Designing a Minibinder for a Bacteroides Relaxase Domain

How do you cover a surface that mixes greasy, polar and charged side chains, when stripping water from any polar group carries a cost? That is the problem posed by our target, a relaxase/mobilization nuclease domain-containing protein from Bacteroides. The site runs along a helix bearing tyrosines, a methionine and several small residues, with charged groups on and around it.

Here is the target: MVAKISIGSSLYGALSYNGMKMNRDEGRVLGANKIILPADGHIDIARMVENFNLFMPKMGRTKKPVLHIFLNPHPDDKLTEQQYEILAREYLDKLGFGEQPFIIYKHMDIDRHHIHIVTVNVNEQGKRLNQDFL

And here is our starting binder, a helical protein of 91 residues: SDAEYEAVAKFLGFESYEDLMEILELALEAETEEKAKDDVRLFFRFVLQNKGLSESTLNRLDEAFAKMPVEPEEMLEQAFEFLYRLMKENQ

In silico complex, binder last:
């Protein structure tokens, strides 16, 4: 498995990109933590952003708090969706993000399916990873 | 201009042009320039739809993209020109 982490500032952007993929039937949600997903599959990016913000500090922001994680299983691994979700949750736990708000997406726009995860690197108490200010 | 790019990004709901480009670069990693152009179009279409713009406006986006080249730099330049005009219409 190959992993890549992209750090950014826009939760709205990361969620919109994955939402666009789902509208094309090129993606679907496998699971989430602390994020409420509508039962009818309707995508409301603004509400998802608000939901993430409930688990972020109210004052002072980490510069680039958004993580977009890409997990590419080995091509020979024929994984079920449940196995993809387990793989993603184990990766998040090892990274130290098991208690963070996150959404796990499966992308299917190529024959080799892969995982995208959107999460944040700051918690409710305002602990900021790698972002110290004067 | 840099000011126009920043204004478009903010109109779309991004805090900066850099934030918008972080996401557009994901779409530009598509297997072909033709798919990248289509992914960029659909990304903007999705964003504008979530801002509540009309279906006729979304169709105008599709028509504008149909005339754009597939080369990424030229395609994005024309896309931002279209979005800047759209922003001015919706102020």
């Amino acid at each position: 498995m190959v992993a890549k982490i992209s750090i950014g500032s826009s939760l709205y952007g990361a969620l919109s990109y994955n939402g666009m993929k789902m509208n094309r039937d090129e993606g679907r949600v496998l699971g989430a933590n602390k994020i409420i997903l509508p039962a009818d599959g309707h995508i409301d990016i603004a509400r998802m952003v608000e939901n993430f913000n409930l688990f972020m500090p109210k004052m002072g922001r980490t510069k680039k708090p958004v993580l977009h994680i890409f997990l590419n299983p080995h091509p020979d691994d024929k994984l079920t969706e449940q196995q993809y979700e387990i793989l993603a949750r184990e990766y998040l736990d090892k990274l130290g993000f098991g208690e963070q708000p996150f959404i796990i997406y499966k992308h299917m726009d190529i024959d080799r399916h892969h995982i995208h995860i959107v999460t944040v690197n700051v918690n409710e108490q305002g602990k900021r990873l790698n972002q110290d200010f004067l | 201009s840099d000011a126009e790019y920043e204004a478009v990004a903010k109109f779309l709901g991004f805090e900066s042009y850099e934030d918008l480009m972080e996401i557009l670069e994901l779409a530009l990693e598509a297997e072909t320039e033709e798919k990248a152009k289509d992914d960029v179009r659909l990304f903007f279409r999705f964003v504008l739809q979530n801002k509540g713009l009309s279906e006729s406006t979304l169709n105008r986006l599709d028509e504008a993209f149909a005339k754009m080249p597939v080369e990424p730099e030229e395609m994005l330049e024309q896309a931002f020109e279209f979005l800047y005009r759209l922003m001015k219409e919706n102020q």

Every verdict on binding comes from a predicted interface, so structures and outcomes alike are computed, not measured. Each mutant is built on the best design so far, which I call the baseline, and is compared with it.

Mutant 1. We begin with V47E in the binder's third helix, where valine only grazes the target's Tyr12 and Ser16. Predicted binding decreases. The glutamate hydrogen-bonds to both residues and rests against Tyr12, but the backbone hydrogen bond from binder Leu12 to that tyrosine disappears. The new bonds may not repay that loss and the cost of desolvating a charge.

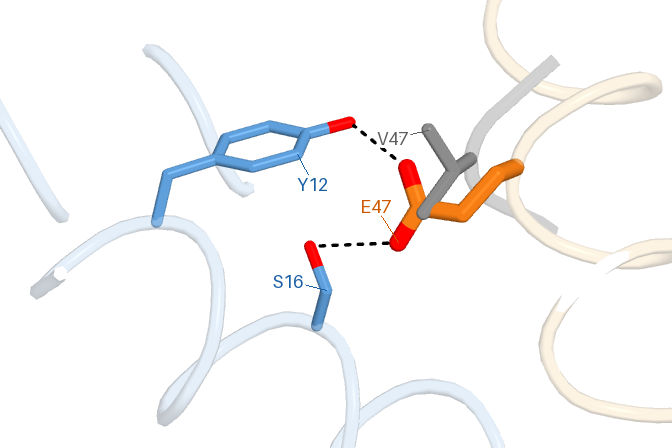
V47E beside target Tyr12 and Ser16, with the old side chain gray, the new one orange and the target's residues blue. These views use one predicted model apiece and draw its polar contacts as dashes; a bond that most other predictions lack is treated as absent in the text.

Mutant 2. V47P replaces the same lightly engaged valine. This makes the binder worse in the prediction. Proline just brushes target Tyr12, and binder Phe46 loses its contact with target Met20. Lacking an amide hydrogen, proline probably disturbs the helix that positions this neighbor.

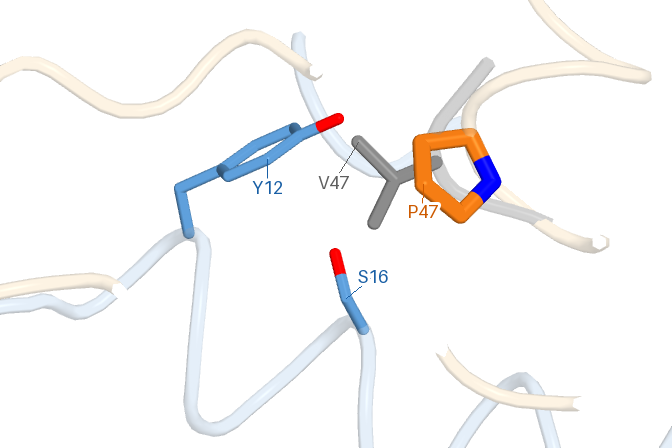
V47P with target Tyr12 and Ser16.

Mutant 3. D39N changes a third-helix aspartate that forms a salt bridge with target Lys21 while lying near the like-charged target Glu26. My one-word summary of the prediction is worse. Asparagine hardly reaches Met20 or Lys21, which suggests that the attraction was worth more than the repulsion cost.

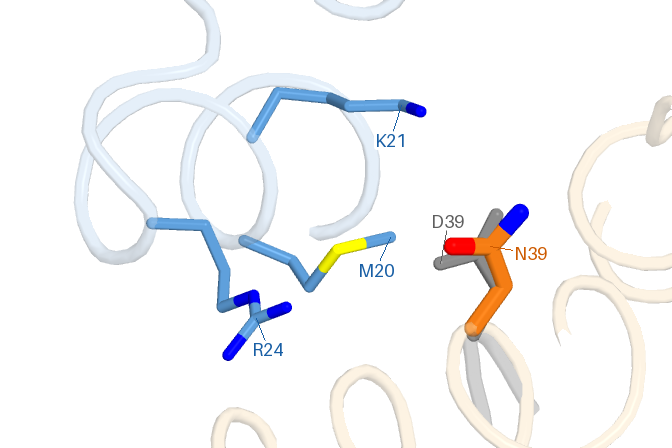
D39N with target Met20, Lys21 and Arg24.

Mutant 4. In the second helix, D19A replaces an aspartate that hydrogen-bonds to target Ser9 and lies against Ser10. The mutant is predicted to outbind the baseline. Alanine makes little contact with either serine, and the salt bridges from binder Lys35 and Asp38 to target Glu26 and Arg24 vanish, so the contacts don't explain the gain. Perhaps alanine steadies the helix and avoids a partly buried charge. D19A joins the baseline.

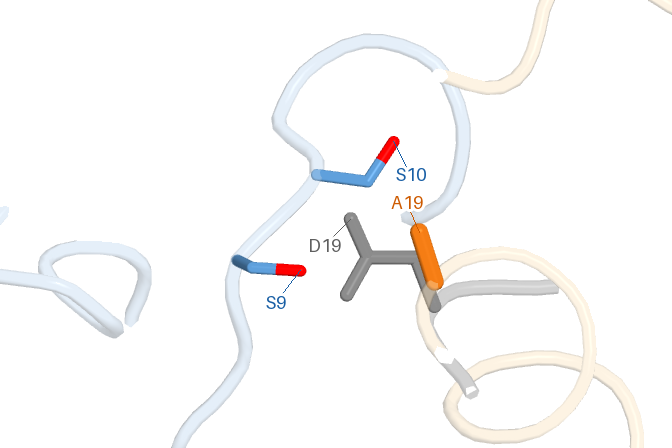
D19A with target Ser9 and Ser10.

Mutant 5. L26F alters a second-helix leucine seated against the target's Tyr17, His68 and Phe70. Predicted affinity turns out lower. The phenylalanine keeps Tyr17 and His68 but trades Phe70 for Ser6, so the ring may be too bulky to settle where leucine sits.

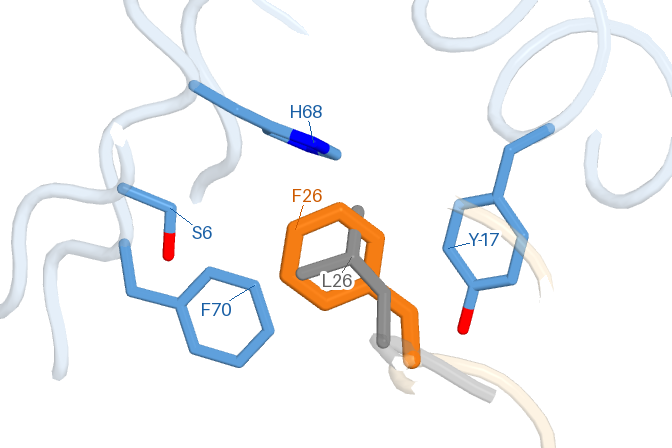
L26F with target Ser6, Tyr17, His68 and Phe70.

Mutant 6. L26Q puts an amide against those same three target rings. Binding is expected to weaken. Glutamine still meets Tyr17 and Phe70 and adds a hydrogen bond to His68, but that bond probably cannot pay for placing a polar group in a largely nonpolar patch.

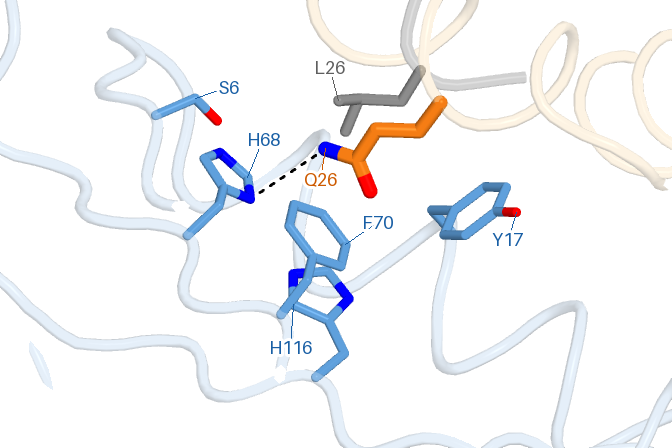
L26Q with target Tyr17, His68 and Phe70.

Mutant 7. A19Q and F43I come together. Ala19 skims target Ser9 and Ser10, while Phe43, in the third helix, lies on target Ser16 and Tyr17. The pair is modelled as binding less well. Gln19 contacts both serines and hydrogen-bonds to the Ser9 backbone, and Ile43 keeps Tyr17 but exchanges Ser16 for Met20. Losing the ring may be the cost, though this pair cannot separate the two effects.

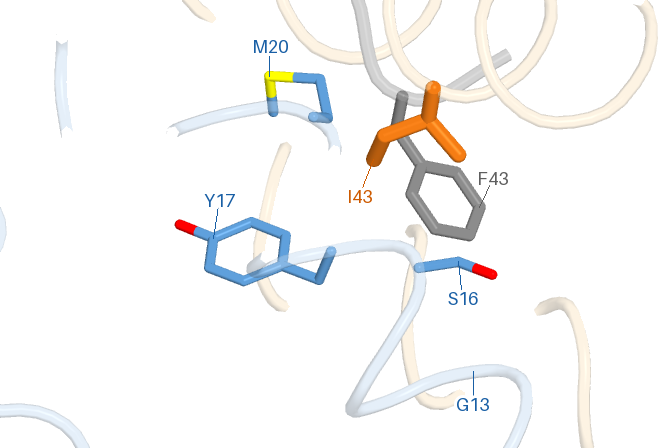
F43I with target Gly13, Ser16, Tyr17 and Met20.

Mutant 8. F43A, on its own, removes that ring from target Ser16 and Tyr17. In a word, the forecast is worse. Alanine manages only a glancing contact with Met20, and binder Glu22 loses its salt bridge to target Lys64. The broad phenylalanine seems to fill space that a methyl group leaves empty.

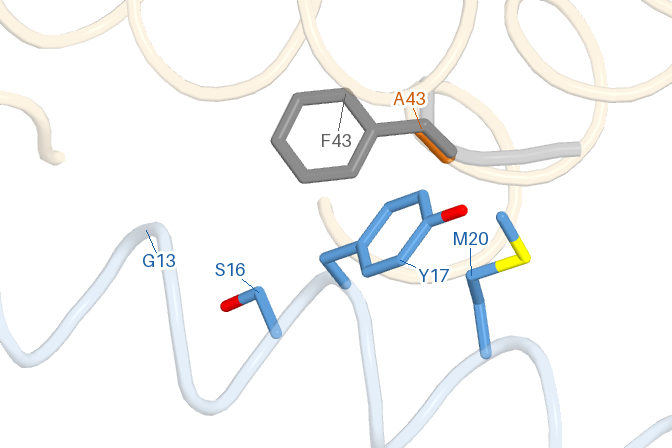
F43A with target Gly13, Ser16, Tyr17 and Met20.

Mutant 9. E31D shortens a binder loop residue that forms a salt bridge with target Arg112. The mutant roughly matches the baseline in the prediction. Aspartate gives up the bridge and grazes Ile110, while binder Lys35 pairs with target Glu26. The lost bridge may be worth little, or the new one may offset it. We keep glutamate.

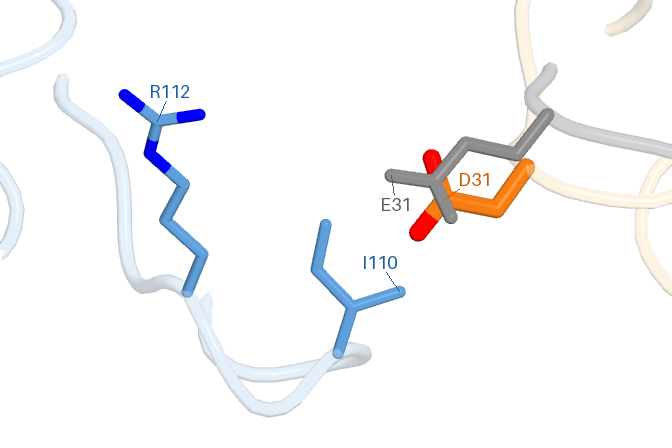
E31D with target Ile110 and Arg112.

Mutant 10. L26I swaps the leucine on target Tyr17, His68 and Phe70 for its isomer. Predicted affinity comes out far higher. Isoleucine touches the same three residues, so the partners alone don't account for it. Given the phenylalanine and glutamine results, I infer that this patch suits a medium-sized nonpolar side chain, and that branching nearer the backbone fits it more snugly. L26I is carried forward.

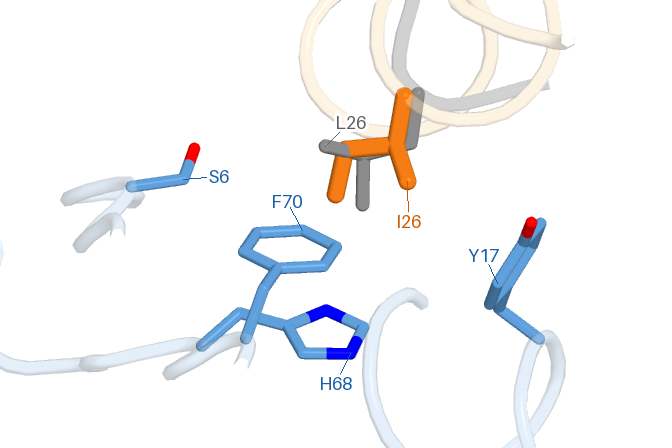
L26I with target Ser6, Tyr17, His68 and Phe70.

Mutant 11. L42F and V47L enlarge two third-helix residues, Leu42 resting on target Arg24 and Val47 skimming Tyr12 and Ser16. Binding is expected to increase. Phe42 spans Met20 and Arg24, Leu47 settles on Tyr12, and binder Asp38 and Asp39 both gain salt bridges to Arg24. Extra nonpolar coverage, without a new charge or a proline, is a plausible reason, but neither substitution can claim the credit alone. Both enter the baseline.

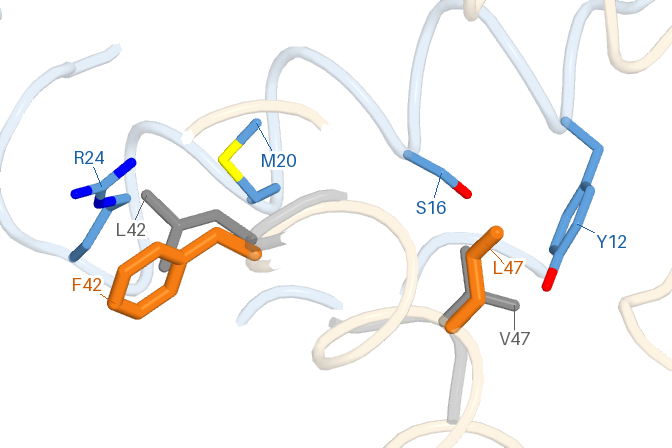
L42F and V47L with target Tyr12, Ser16, Met20 and Arg24.

Mutant 12. F46K replaces a third-helix ring that covers the target's Ser16, Gly19, Met20, Asn23 and Ile45. This makes the modelled binding far worse. Lysine retains only Met20. Glycine, having no side chain, leaves room for a nonpolar group to lie close to the target helix, and a flexible, charged chain is probably a poor substitute there.

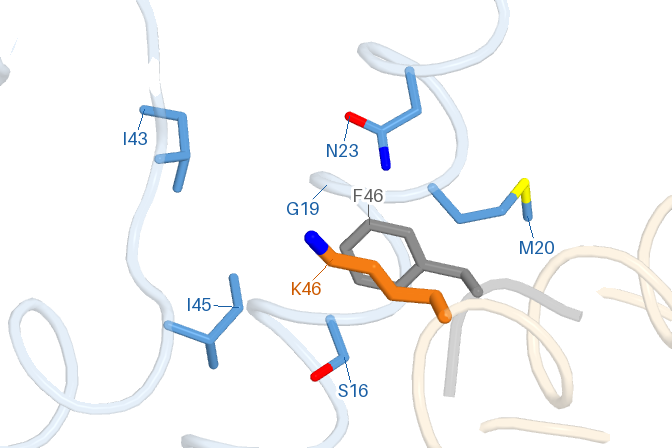
F46K with target Ser16, Gly19, Met20, Asn23 and Ile45.

Mutant 13. D38E lengthens a third-helix aspartate paired with target Arg24, and M68F changes a binder loop residue with no lasting target contact. My word for this prediction is neutral. Glu38 scarcely meets Arg24, binder Asp39 also loses its bridge to it, and Phe68 stays off the interface. Those bridges may contribute little, unless the two changes offset each other. Neither is kept.

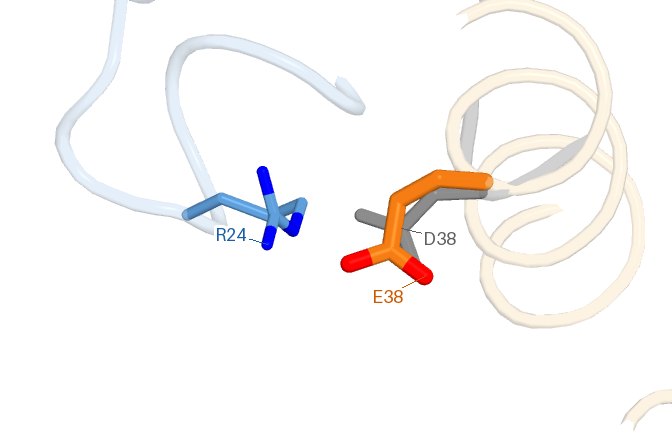
D38E with target Arg24.

Mutant 14. L12K sits in the first helix, where leucine makes a backbone hydrogen bond with target Tyr12. The mutant is predicted to fall far below the baseline. Lysine loses the bond and only brushes the tyrosine. Since the backbone is chemically unchanged, I suspect that lysine shifts the local geometry.

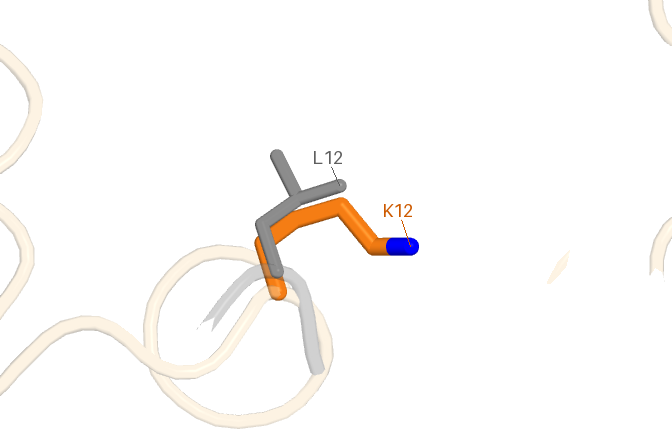
L12K, with no target residue close enough to be drawn.

Mutant 15. I23M changes a second-helix isoleucine lying on target Gly13, Ala14 and Tyr17. Predicted affinity is essentially unchanged. Methionine covers the same three residues, suggesting that this spot is tolerant of side-chain shape. Isoleucine stays.

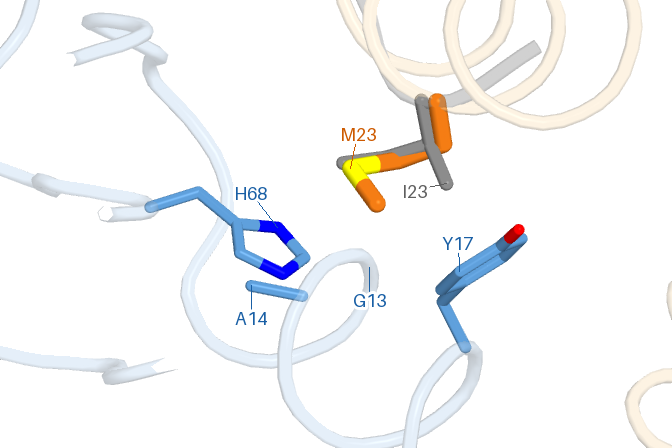
I23M with target Gly13, Ala14, Tyr17 and His68.

Mutant 16. E22M replaces a second-helix glutamate that lies on target Gly8 and Ser9, hydrogen-bonds to both the backbone and side chain of Ser9, and pairs with Lys64. Binding is expected to drop. Methionine merely grazes Ile7, and the bond between binder Leu12 and target Tyr12 goes too. The carboxylate probably anchors this edge in a way that a nonpolar chain cannot.

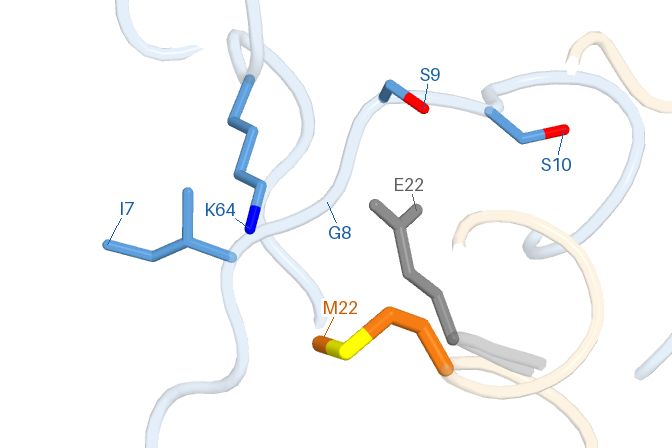
E22M with target Ile7, Gly8, Ser9 and Lys64.

Mutant 17. I23S and F46L shrink two binder residues, one on target Gly13, Ala14 and Tyr17, the other on Ser16, Gly19, Met20, Asn23 and Ile45. The pair binds about the same in the model. Ser23 hydrogen-bonds to the backbones of Gly13 and Ala14, and binder Ala27 picks up Tyr17. Leu46 keeps Ser16, Gly19 and Met20, so it may preserve the essential nonpolar cover, though the serine could be masking a loss. We adopt neither.

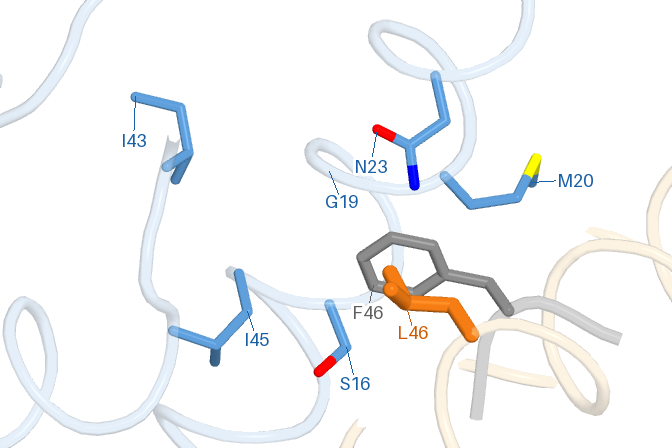
F46L with target Ser16, Gly19, Met20, Asn23 and Ile45.

Mutant 18. E22S is combined with K35L. Glu22 holds target Gly8, Ser9 and Lys64, while third-helix Lys35 lies on Ile110 and bridges to Asp109, close to the like-charged Lys21. The prediction, in a word, is worse. Ser22 hardly touches Ser6 and Gly8, Leu35 finds no steady partner, and both the binder's bridges to Arg24 and its backbone bond to Tyr12 disappear. Losing Glu22 is a likely contributor, as with methionine, but K35L may share the blame.

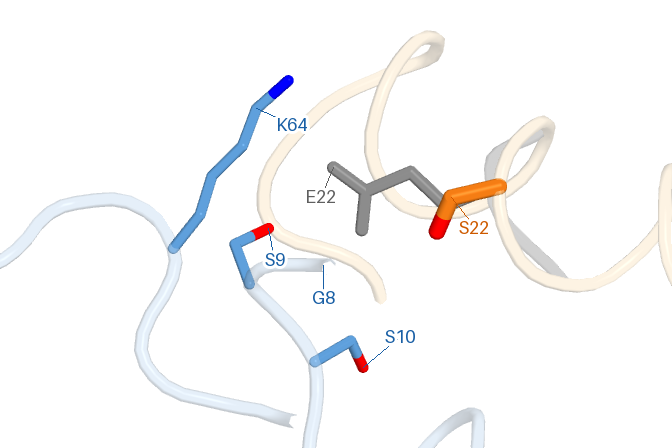
E22S with target Gly8, Ser9, Ser10 and Lys64.

Mutant 19. L12S changes the first-helix leucine whose backbone bonds to target Tyr12. The mutant is predicted to stay about level with the baseline. Serine preserves the hydrogen bond that lysine lost, suggesting that backbone placement matters more here than a greasy side chain. Leucine remains.

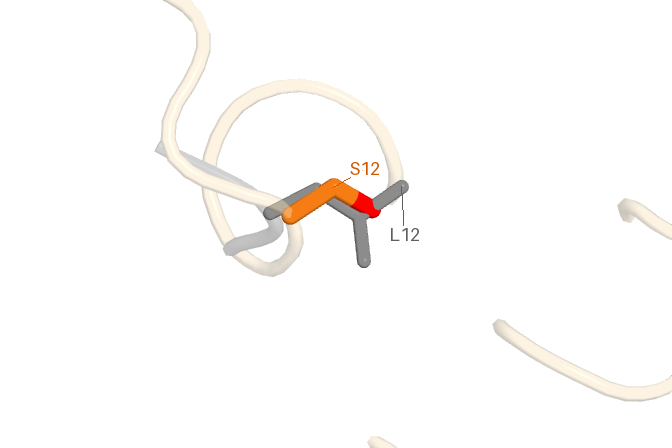
L12S, with no target residue close enough to be drawn.

The best design overall is therefore mutant 11, carrying D19A, L26I, L42F and V47L. It is predicted to bind far better than the start, and its interface is modelled with confidence.

Its sequence is: SDAEYEAVAKFLGFESYEALMEILEIALEAETEEKAKDDVRFFFRFLLQNKGLSESTLNRLDEAFAKMPVEPEEMLEQAFEFLYRLMKENQ

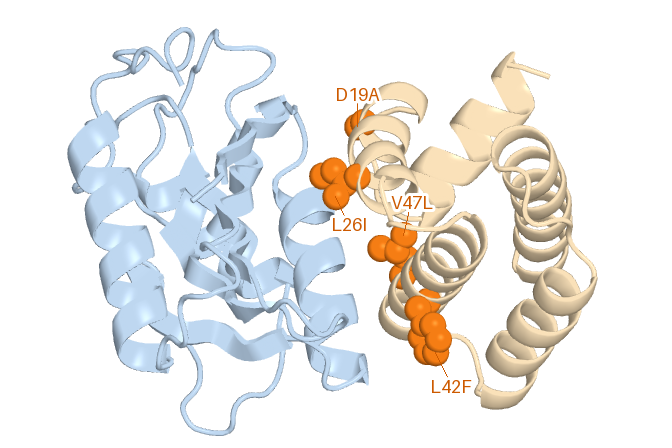
The whole final complex, with the target pale blue, the binder pale orange and the side chains that differ from the start as orange spheres.

So what does this target want? The predictions favor a nonpolar core, with isoleucine at binder position 26 against the target's Tyr17, His68 and Phe70. They favor large nonpolar side chains at binder 43 and 46, along the target helix around Ser16 and Met20. Binder Phe42 and Leu47, tested only together, extend that cover toward target Arg24 and Tyr12.

Around the core, the predictions favor keeping binder Glu22 on target Ser9 and Lys64, a negative charge at binder 39 facing target Lys21, and the backbone bond from binder 12 to target Tyr12. Alanine suits binder 19, while positions 23, 31 and 38 look more forgiving.

On the binder, they argue against phenylalanine or glutamine at 26, alanine at 43, lysine at 12 or 46, and glutamate or proline at 47. An added hydrogen bond does not guarantee better predicted binding here, and a nonpolar side chain of the right shape can count for more.